Researcher: The target is the Activator of Hsp90 ATPase homologue 1/2-like C-terminal domain-containing protein from Bacillaceae.

Target sequence: MIARIEKLDQVKTAVYVRRLNHSAAEVWAYLTENEKLKQWFAELEIQSLEPGGTIHFNFGDGNYEQIEILDVETNKRFSFTWPPKNTVRFELKETAGGCELTFREFLYEIDDHTAKDLTGWHVCLDVIEALLDGKSIENRKEYWEKYYPIYHALMGL

Starting minibinder: MSERKRELIERLRALKKHVKNPEAKEMIEEFLKTRAGSGEATPDEILRVIQLAWRLEMFSNFFQ

Co-folded model of the target and the binder:
Amino acid sequence: MIARIEKLDQVKTAVYVRRLNHSAAEVWAYLTENEKLKQWFAELEIQSLEPGGTIHFNFGDGNYEQIEILDVETNKRFSFTWPPKNTVRFELKETAGGCELTFREFLYEIDDHTAKDLTGWHVCLDVIEALLDGKSIENRKEYWEKYYPIYHALMGL
Amino acid sequence: MSERKRELIERLRALKKHVKNPEAKEMIEEFLKTRAGSGEATPDEILRVIQLAWRLEMFSNFFQ
Repeated sequence: MIARIEKLDQVKTAVYVRRLNHSAAEVWAYLTENEKLKQWFAELEIQSLEPGGTIHFNFGDGNYEQIEILDVETNKRFSFTWPPKNTVRFELKETAGGCELTFREFLYEIDDHTAKDLTGWHVCLDVIEALLDGKSIENRKEYWEKYYPIYHALMGL
Repeated sequence: MSERKRELIERLRALKKHVKNPEAKEMIEEFLKTRAGSGEATPDEILRVIQLAWRLEMFSNFFQ
């Protein structure tokens, strides 16, 4: 499902909603356990899972940039900074069939790379769902190329 | 040159070495050649280039 753009207090927010056939605890593990997280976002490595904690974005040879964790509530909310000035938030709500994942990026800064960033998150969410279902996405680049024109149009570019 | 400025330049050189995105690599190269090479770059300018190159690199390894 394609993201929706909301405006809250003059801040544009991209909102993704995914209805998953898996418990909030199962989904939470893919967001917060490094061995599972790496399967959908290889560069990210959580150093300490707490508000004010750090995620490393690894570039190689021990070189990284730091992402700050803003909010953590087990099985419910996980939020962190996203360069250069944005933030992202995962929210999980238990449902009868599993859980509803809501992902937001708060777009405090919008530029000509915003549509690429939103497309990247779309594909990340597709990969998370596939992993939970015991499947794989064999060509993530093909998925990215499919969705990028849609997000480019969505940003009004 | 201040210690903060030196540290930021070293972070930028490390980033250049490891980014795979050609646009990000070119952005860093041009900045080092011009603004940083002349000694005129401010710490804030260096940090901005680091963050912009990082933004361009976002998701690049995801699609390999």

Modeller: All structures and binding outcomes here are computed predictions, with no experiment behind them.

Researcher: What do the binder replacements H18K, W54F, N61A and F63M do in the first trial?

Modeller: Predicted binding is reduced. Unlike histidine, K18 reaches only the target's D61, giving up contact with its F59 and a hydrogen bond to its N63. F54 and M63 keep their predecessors' partners, so position 18 is a plausible cause, though it isn't isolated.

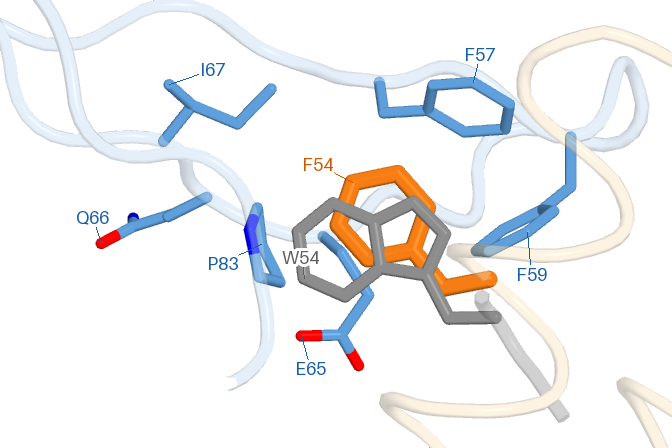
W54F beside target F57, F59, E65, I67 and P83, with the old side chain gray, the new one orange and target residues blue. Throughout, dashed lines are the polar contacts of just the one model drawn; the text counts only contacts that most of the models share.

Researcher: What about V19F and M58F on the starting design?

Modeller: Predicted affinity decreases sharply. Binder V19 only grazes target F59, while M58 lies against target F57, W82 and P83. A rigid ring may fit there less well than flexible methionine, but the variant has no reliable placement to confirm that.

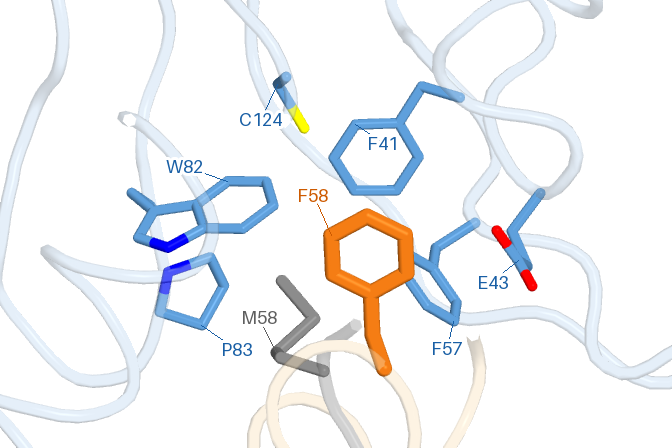
M58F among target F41, F57, W82 and P83.

Researcher: And R11N, H18S, Q51H and E57V?

Modeller: That is expected to be a weaker binder. S18 hydrogen bonds to target D61 and N63, and H51 and V57 preserve the earlier packing. The clearest loss is the salt bridge from R11 to target E65, which short, neutral asparagine cannot replace.

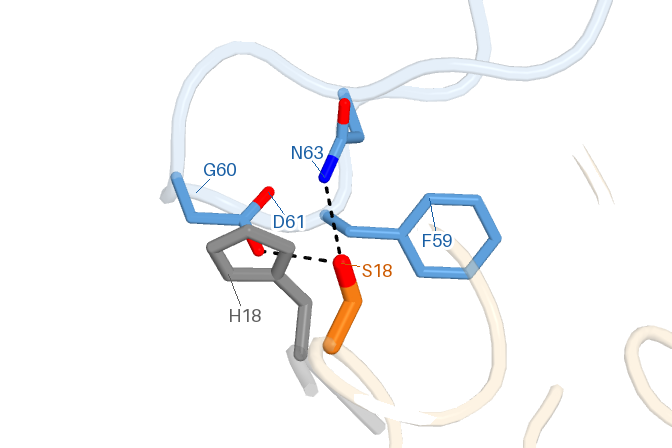
H18S near target F59, D61 and N63.

Researcher: How does E57K with M58Y fare?

Modeller: Predicted binding is greatly reduced. The pair reverses a charge beside target F59 and puts a bulky, polar-tipped ring where methionine meets target F57, W82 and P83. Either could disturb the fit; the modelled complex is too uncertain to say which.

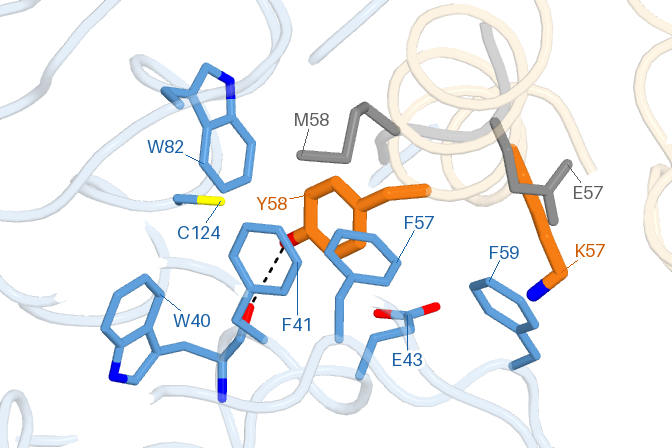
M58Y and E57K with target F41, E43, F57, F59 and W82.

Researcher: What happens with A14T and M58F?

Modeller: Predicted affinity decreases, again without a dependable binding arrangement. Binder A14 has no lasting target contact, so suspicion falls on position 58. All three variants with a ring there do poorly, although each carries a second replacement.

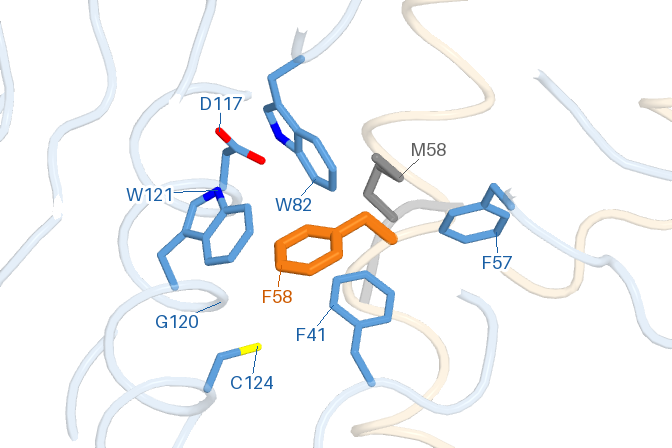
M58F with target F41, F57, W82 and W121.

Researcher: Suppose we combine W54F, N61S, F62M and F63M?

Modeller: Predicted binding is essentially unchanged, so the starting design stays. F54 and M63 retain the old contacts, and S61 makes no steady one. M62 still touches target V123 and R140, trading C124 for W144. These hydrophobic surfaces seem to tolerate other nonpolar side chains.

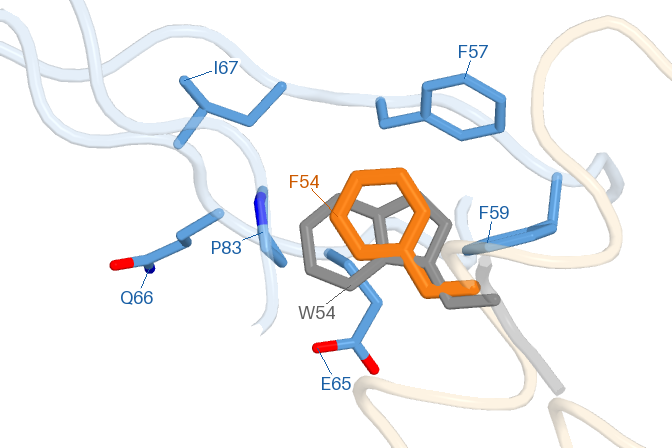
W54F against target F57, F59, E65, I67 and P83.

Researcher: What about F59Y with F63M?

Modeller: This is expected to be a much weaker binder, and its position on the target is unresolved. The binder's original F59 occupies a pocket formed by target F41, W82, D117, G120, W121 and C124. Since M63 is tolerated in the previous trial, the likelier problem is burying tyrosine's hydroxyl in that largely nonpolar space.

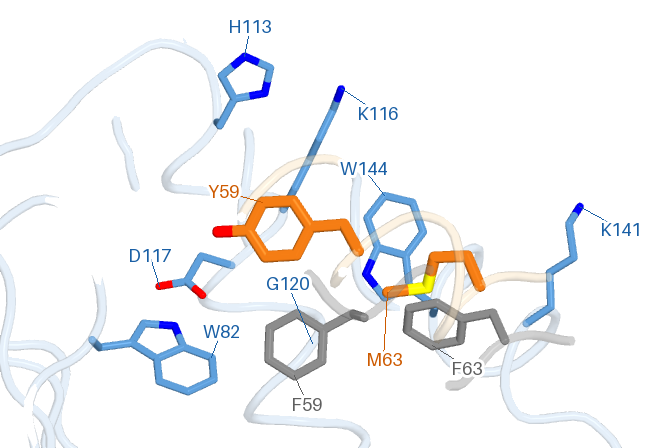
F59Y and F63M near target W82, K116, D117 and W144.

Researcher: How about H18R, R48Y, L52K and F63M?

Modeller: Predicted binding is improved, making this the best design so far. Two previously idle positions on the binder's third helix now engage. Y48 rests against target P84, K85 and E109, hydrogen bonding to E109, while K52 touches P84 and forms a salt bridge with D111. R18 lies by target D61 and N63, and M63 adds target K116. The wider interface probably helps, but no single replacement can take the credit.

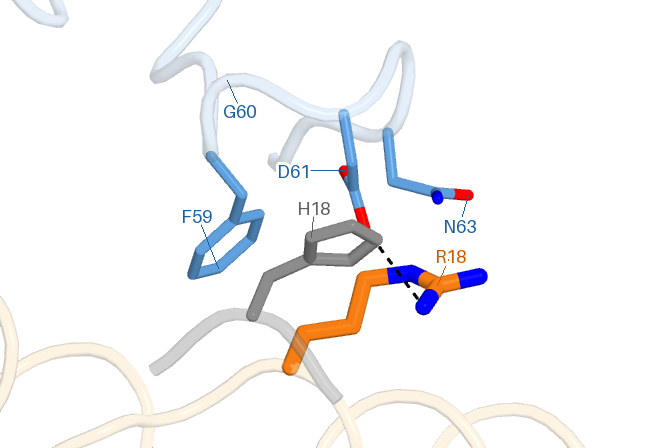
H18R beside target F59, D61 and N63.

Researcher: With those four carried forward, what do R55M and F62L do?

Modeller: Predicted affinity decreases steeply. M55 moves onto target W82 and P83, losing arginine's salt bridge with D111 and contact with H113. The smaller L62 reaches target F41 and C124 but leaves G120, V123, R140 and W144. Lost charge pairing and lost packing may both contribute.

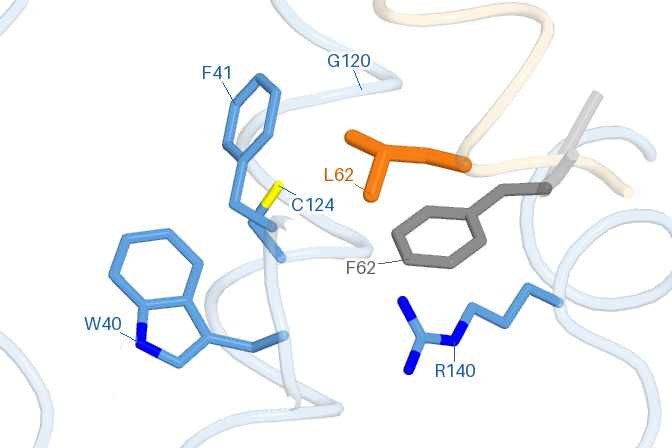
F62L near target F41, C124 and R140, with the old binder laid onto the new pose.

Researcher: And R18Q, Q51S and F59Y?

Modeller: Predicted binding is much reduced, and no trustworthy complex emerges. The replacements remove a positive charge near target D61, shorten a side chain lying on target P83 and P84, and add a hydroxyl to the pocket residue. Both trials containing F59Y end this way, which suggests tyrosine fits badly.

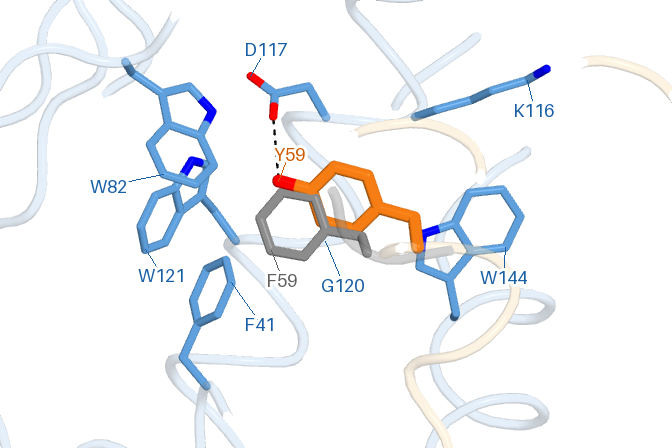
F59Y among target F41, W82, D117 and W121.

Researcher: What comes of R11N with R18Q?

Modeller: A large decrease in predicted affinity. N11 loses the salt bridge to target E65, while Q18 leaves target D61 and only brushes N63. Both replacements strip positive charge from the binder's first helix, suggesting that long, basic side chains suit this acidic stretch.

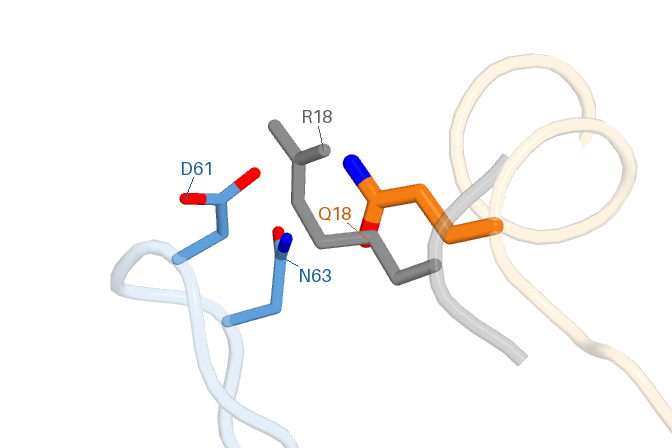
R18Q beside target D61 and N63.

Researcher: What about N61L and F62Y?

Modeller: The result is expected to be a far weaker binder. L61 gains contact with target E43, but offers that acid no polar partner. Y62 hydrogen bonds to the backbone of target W40 and keeps R140, abandoning G120, V123, C124 and W144. The new bond apparently cannot repay the lost packing.

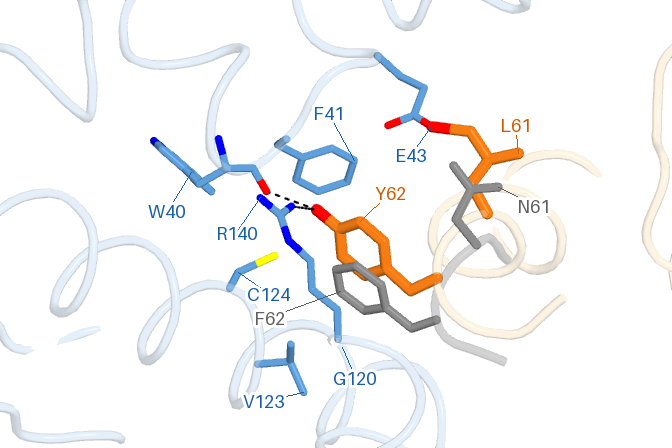
F62Y and N61L with target W40, E43, V123, C124 and R140.

Researcher: How do E23Q and F62M fare?

Modeller: Predicted affinity increases, and both join the best design so far. Q23, on the second helix, just reaches target K116. M62 keeps only target V123 and W144, while binder R55 regains a hydrogen bond to the backbone of target P83. These contacts don't clearly explain the gain.

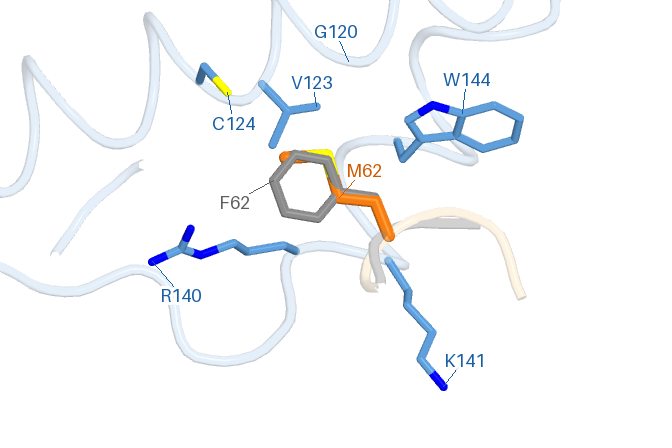
F62M near target V123, C124, R140 and W144.

Researcher: On that design, what do W54F and N61S do?

Modeller: They reduce predicted binding. F54 meets the same target residues as tryptophan, and S61 only skims target E43. Elsewhere, binder R55 loses its bond to the target's P83 backbone and M58 loses target F57, so a small shift in seating may be responsible.

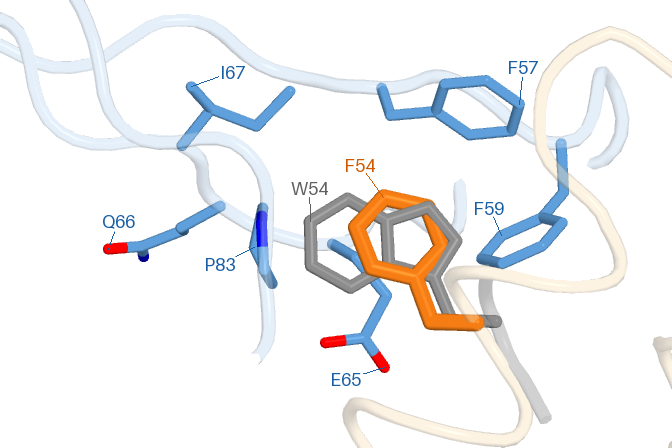
W54F with target F57, E65, I67 and P83.

Researcher: And R11M, Q23A, I50V and L56Y?

Modeller: Predicted binding is heavily reduced. Y56 keeps target H113 and adds a hydrogen bond to D112, while positions 23 and 50 have little contact before or after. M11, however, cannot form the salt bridge with target E65. That loss also accompanies both earlier R11 replacements, making it a reasonable suspect.

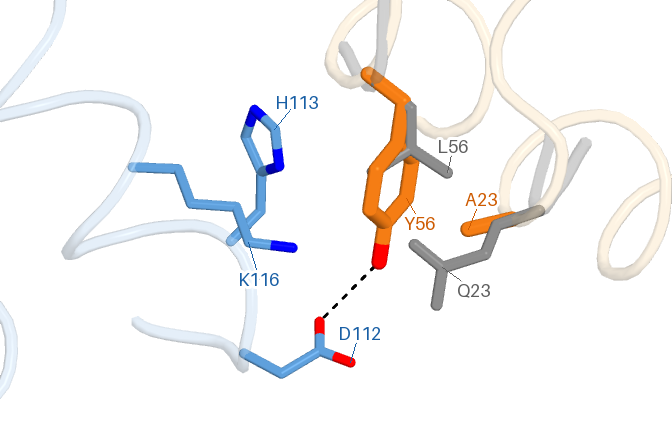
L56Y and Q23A near target D112, H113 and K116.

Researcher: What happens with L15F, L56Q and F59L?

Modeller: Predicted affinity decreases greatly. F15 and Q56 keep their respective target partners, F59 and H113. But binder L59 sits outside the pocket, against target H113, K116 and D117. Although M62 picks up target F41, the pocket probably remains underfilled. Binder R55 also loses hydrogen bonds to target P83 and T114, while gaining a salt bridge to D117.

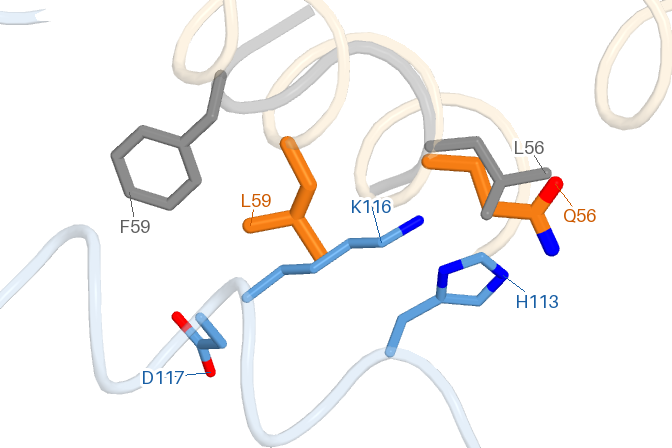
F59L and L56Q by target H113, K116 and D117, with the old binder laid onto the new pose.

Researcher: What about W54F, F59T and N61S?

Modeller: This is expected to be a stronger binder, and it becomes the best design so far. T59 leaves the pocket to touch target K116 and hydrogen bond with D117, and binder M62 takes over the pocket. S61 now meets target F41 and F57 and hydrogen bonds to E43, while F54 keeps tryptophan's partners.

W54F and N61S alone reduce predicted binding on the same design, so F59T makes the difference in their company. Unlike leucine, threonine offers a polar group to the pocket's charged rim, which may help the helix end settle differently.

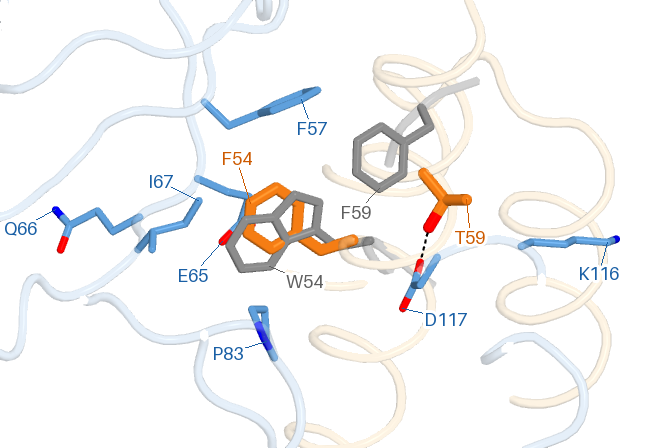
W54F and F59T with target F57, E65, I67, P83, K116 and D117.

Researcher: From there, what do V19T, Y48I, E57D and S61K do?

Modeller: Predicted binding is sharply reduced. K61 forms a salt bridge with target E43, D57 adds target F59, and T19 loses only a faint contact. But I48 gives up tyrosine's packing and its hydrogen bond to target E109, and binder R18 and K52 lose their salt bridges to target D61 and D111. Those losses plausibly outweigh the gains.

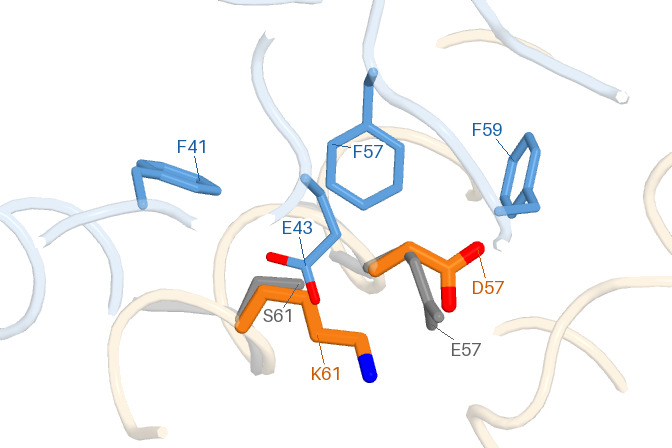
S61K and E57D beside target F41, E43, F57 and F59.

Researcher: Which design is best overall?

Modeller: The one carrying H18R, E23Q, R48Y, L52K, W54F, F59T, N61S, F62M and F63M. Its interface is confidently modelled, and it is expected to be a far stronger binder than the start.

Final sequence: MSERKRELIERLRALKKRVKNPQAKEMIEEFLKTRAGSGEATPDEILYVIQKAFRLEMTSSMMQ

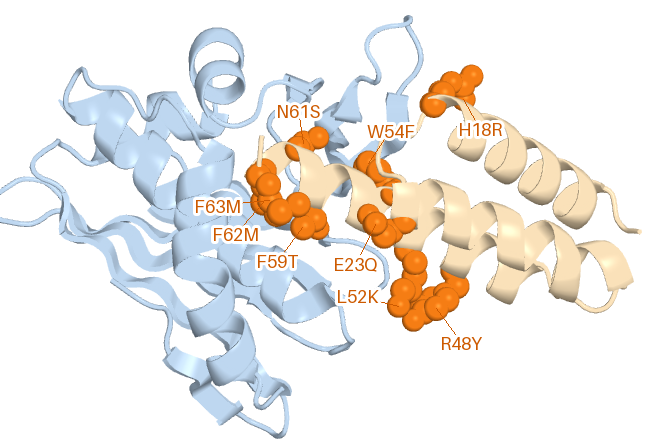
The final complex, with the target pale blue, the binder pale orange and side chains that differ from the start as orange spheres.

Researcher: So what does this target want from a binder?

Modeller: The predictions favor a hydrophobic center on the third helix: an aromatic residue at 54 against target F57, I67 and P83, methionine at 58, and a nonpolar side chain in the pocket lined by target F41, W82, W121 and C124. Binder F59 can fill it, but the preferred arrangement uses M62, with small, polar T59 and S61 bonding to target D117 and E43.

Around that center, they favor basic side chains facing the target's acids: binder R11 with E65, R18 with D61, K52 with D111, and R55 with D111 and D117. Tyrosine at 48 extends the interface to target E109.

They disfavor removing those positive charges, rings at 58, and tyrosine or leucine at 59 or 62, though that evidence comes from combined replacements. Positions near the helix end are best judged together, because changing one can alter which side chain fills the pocket.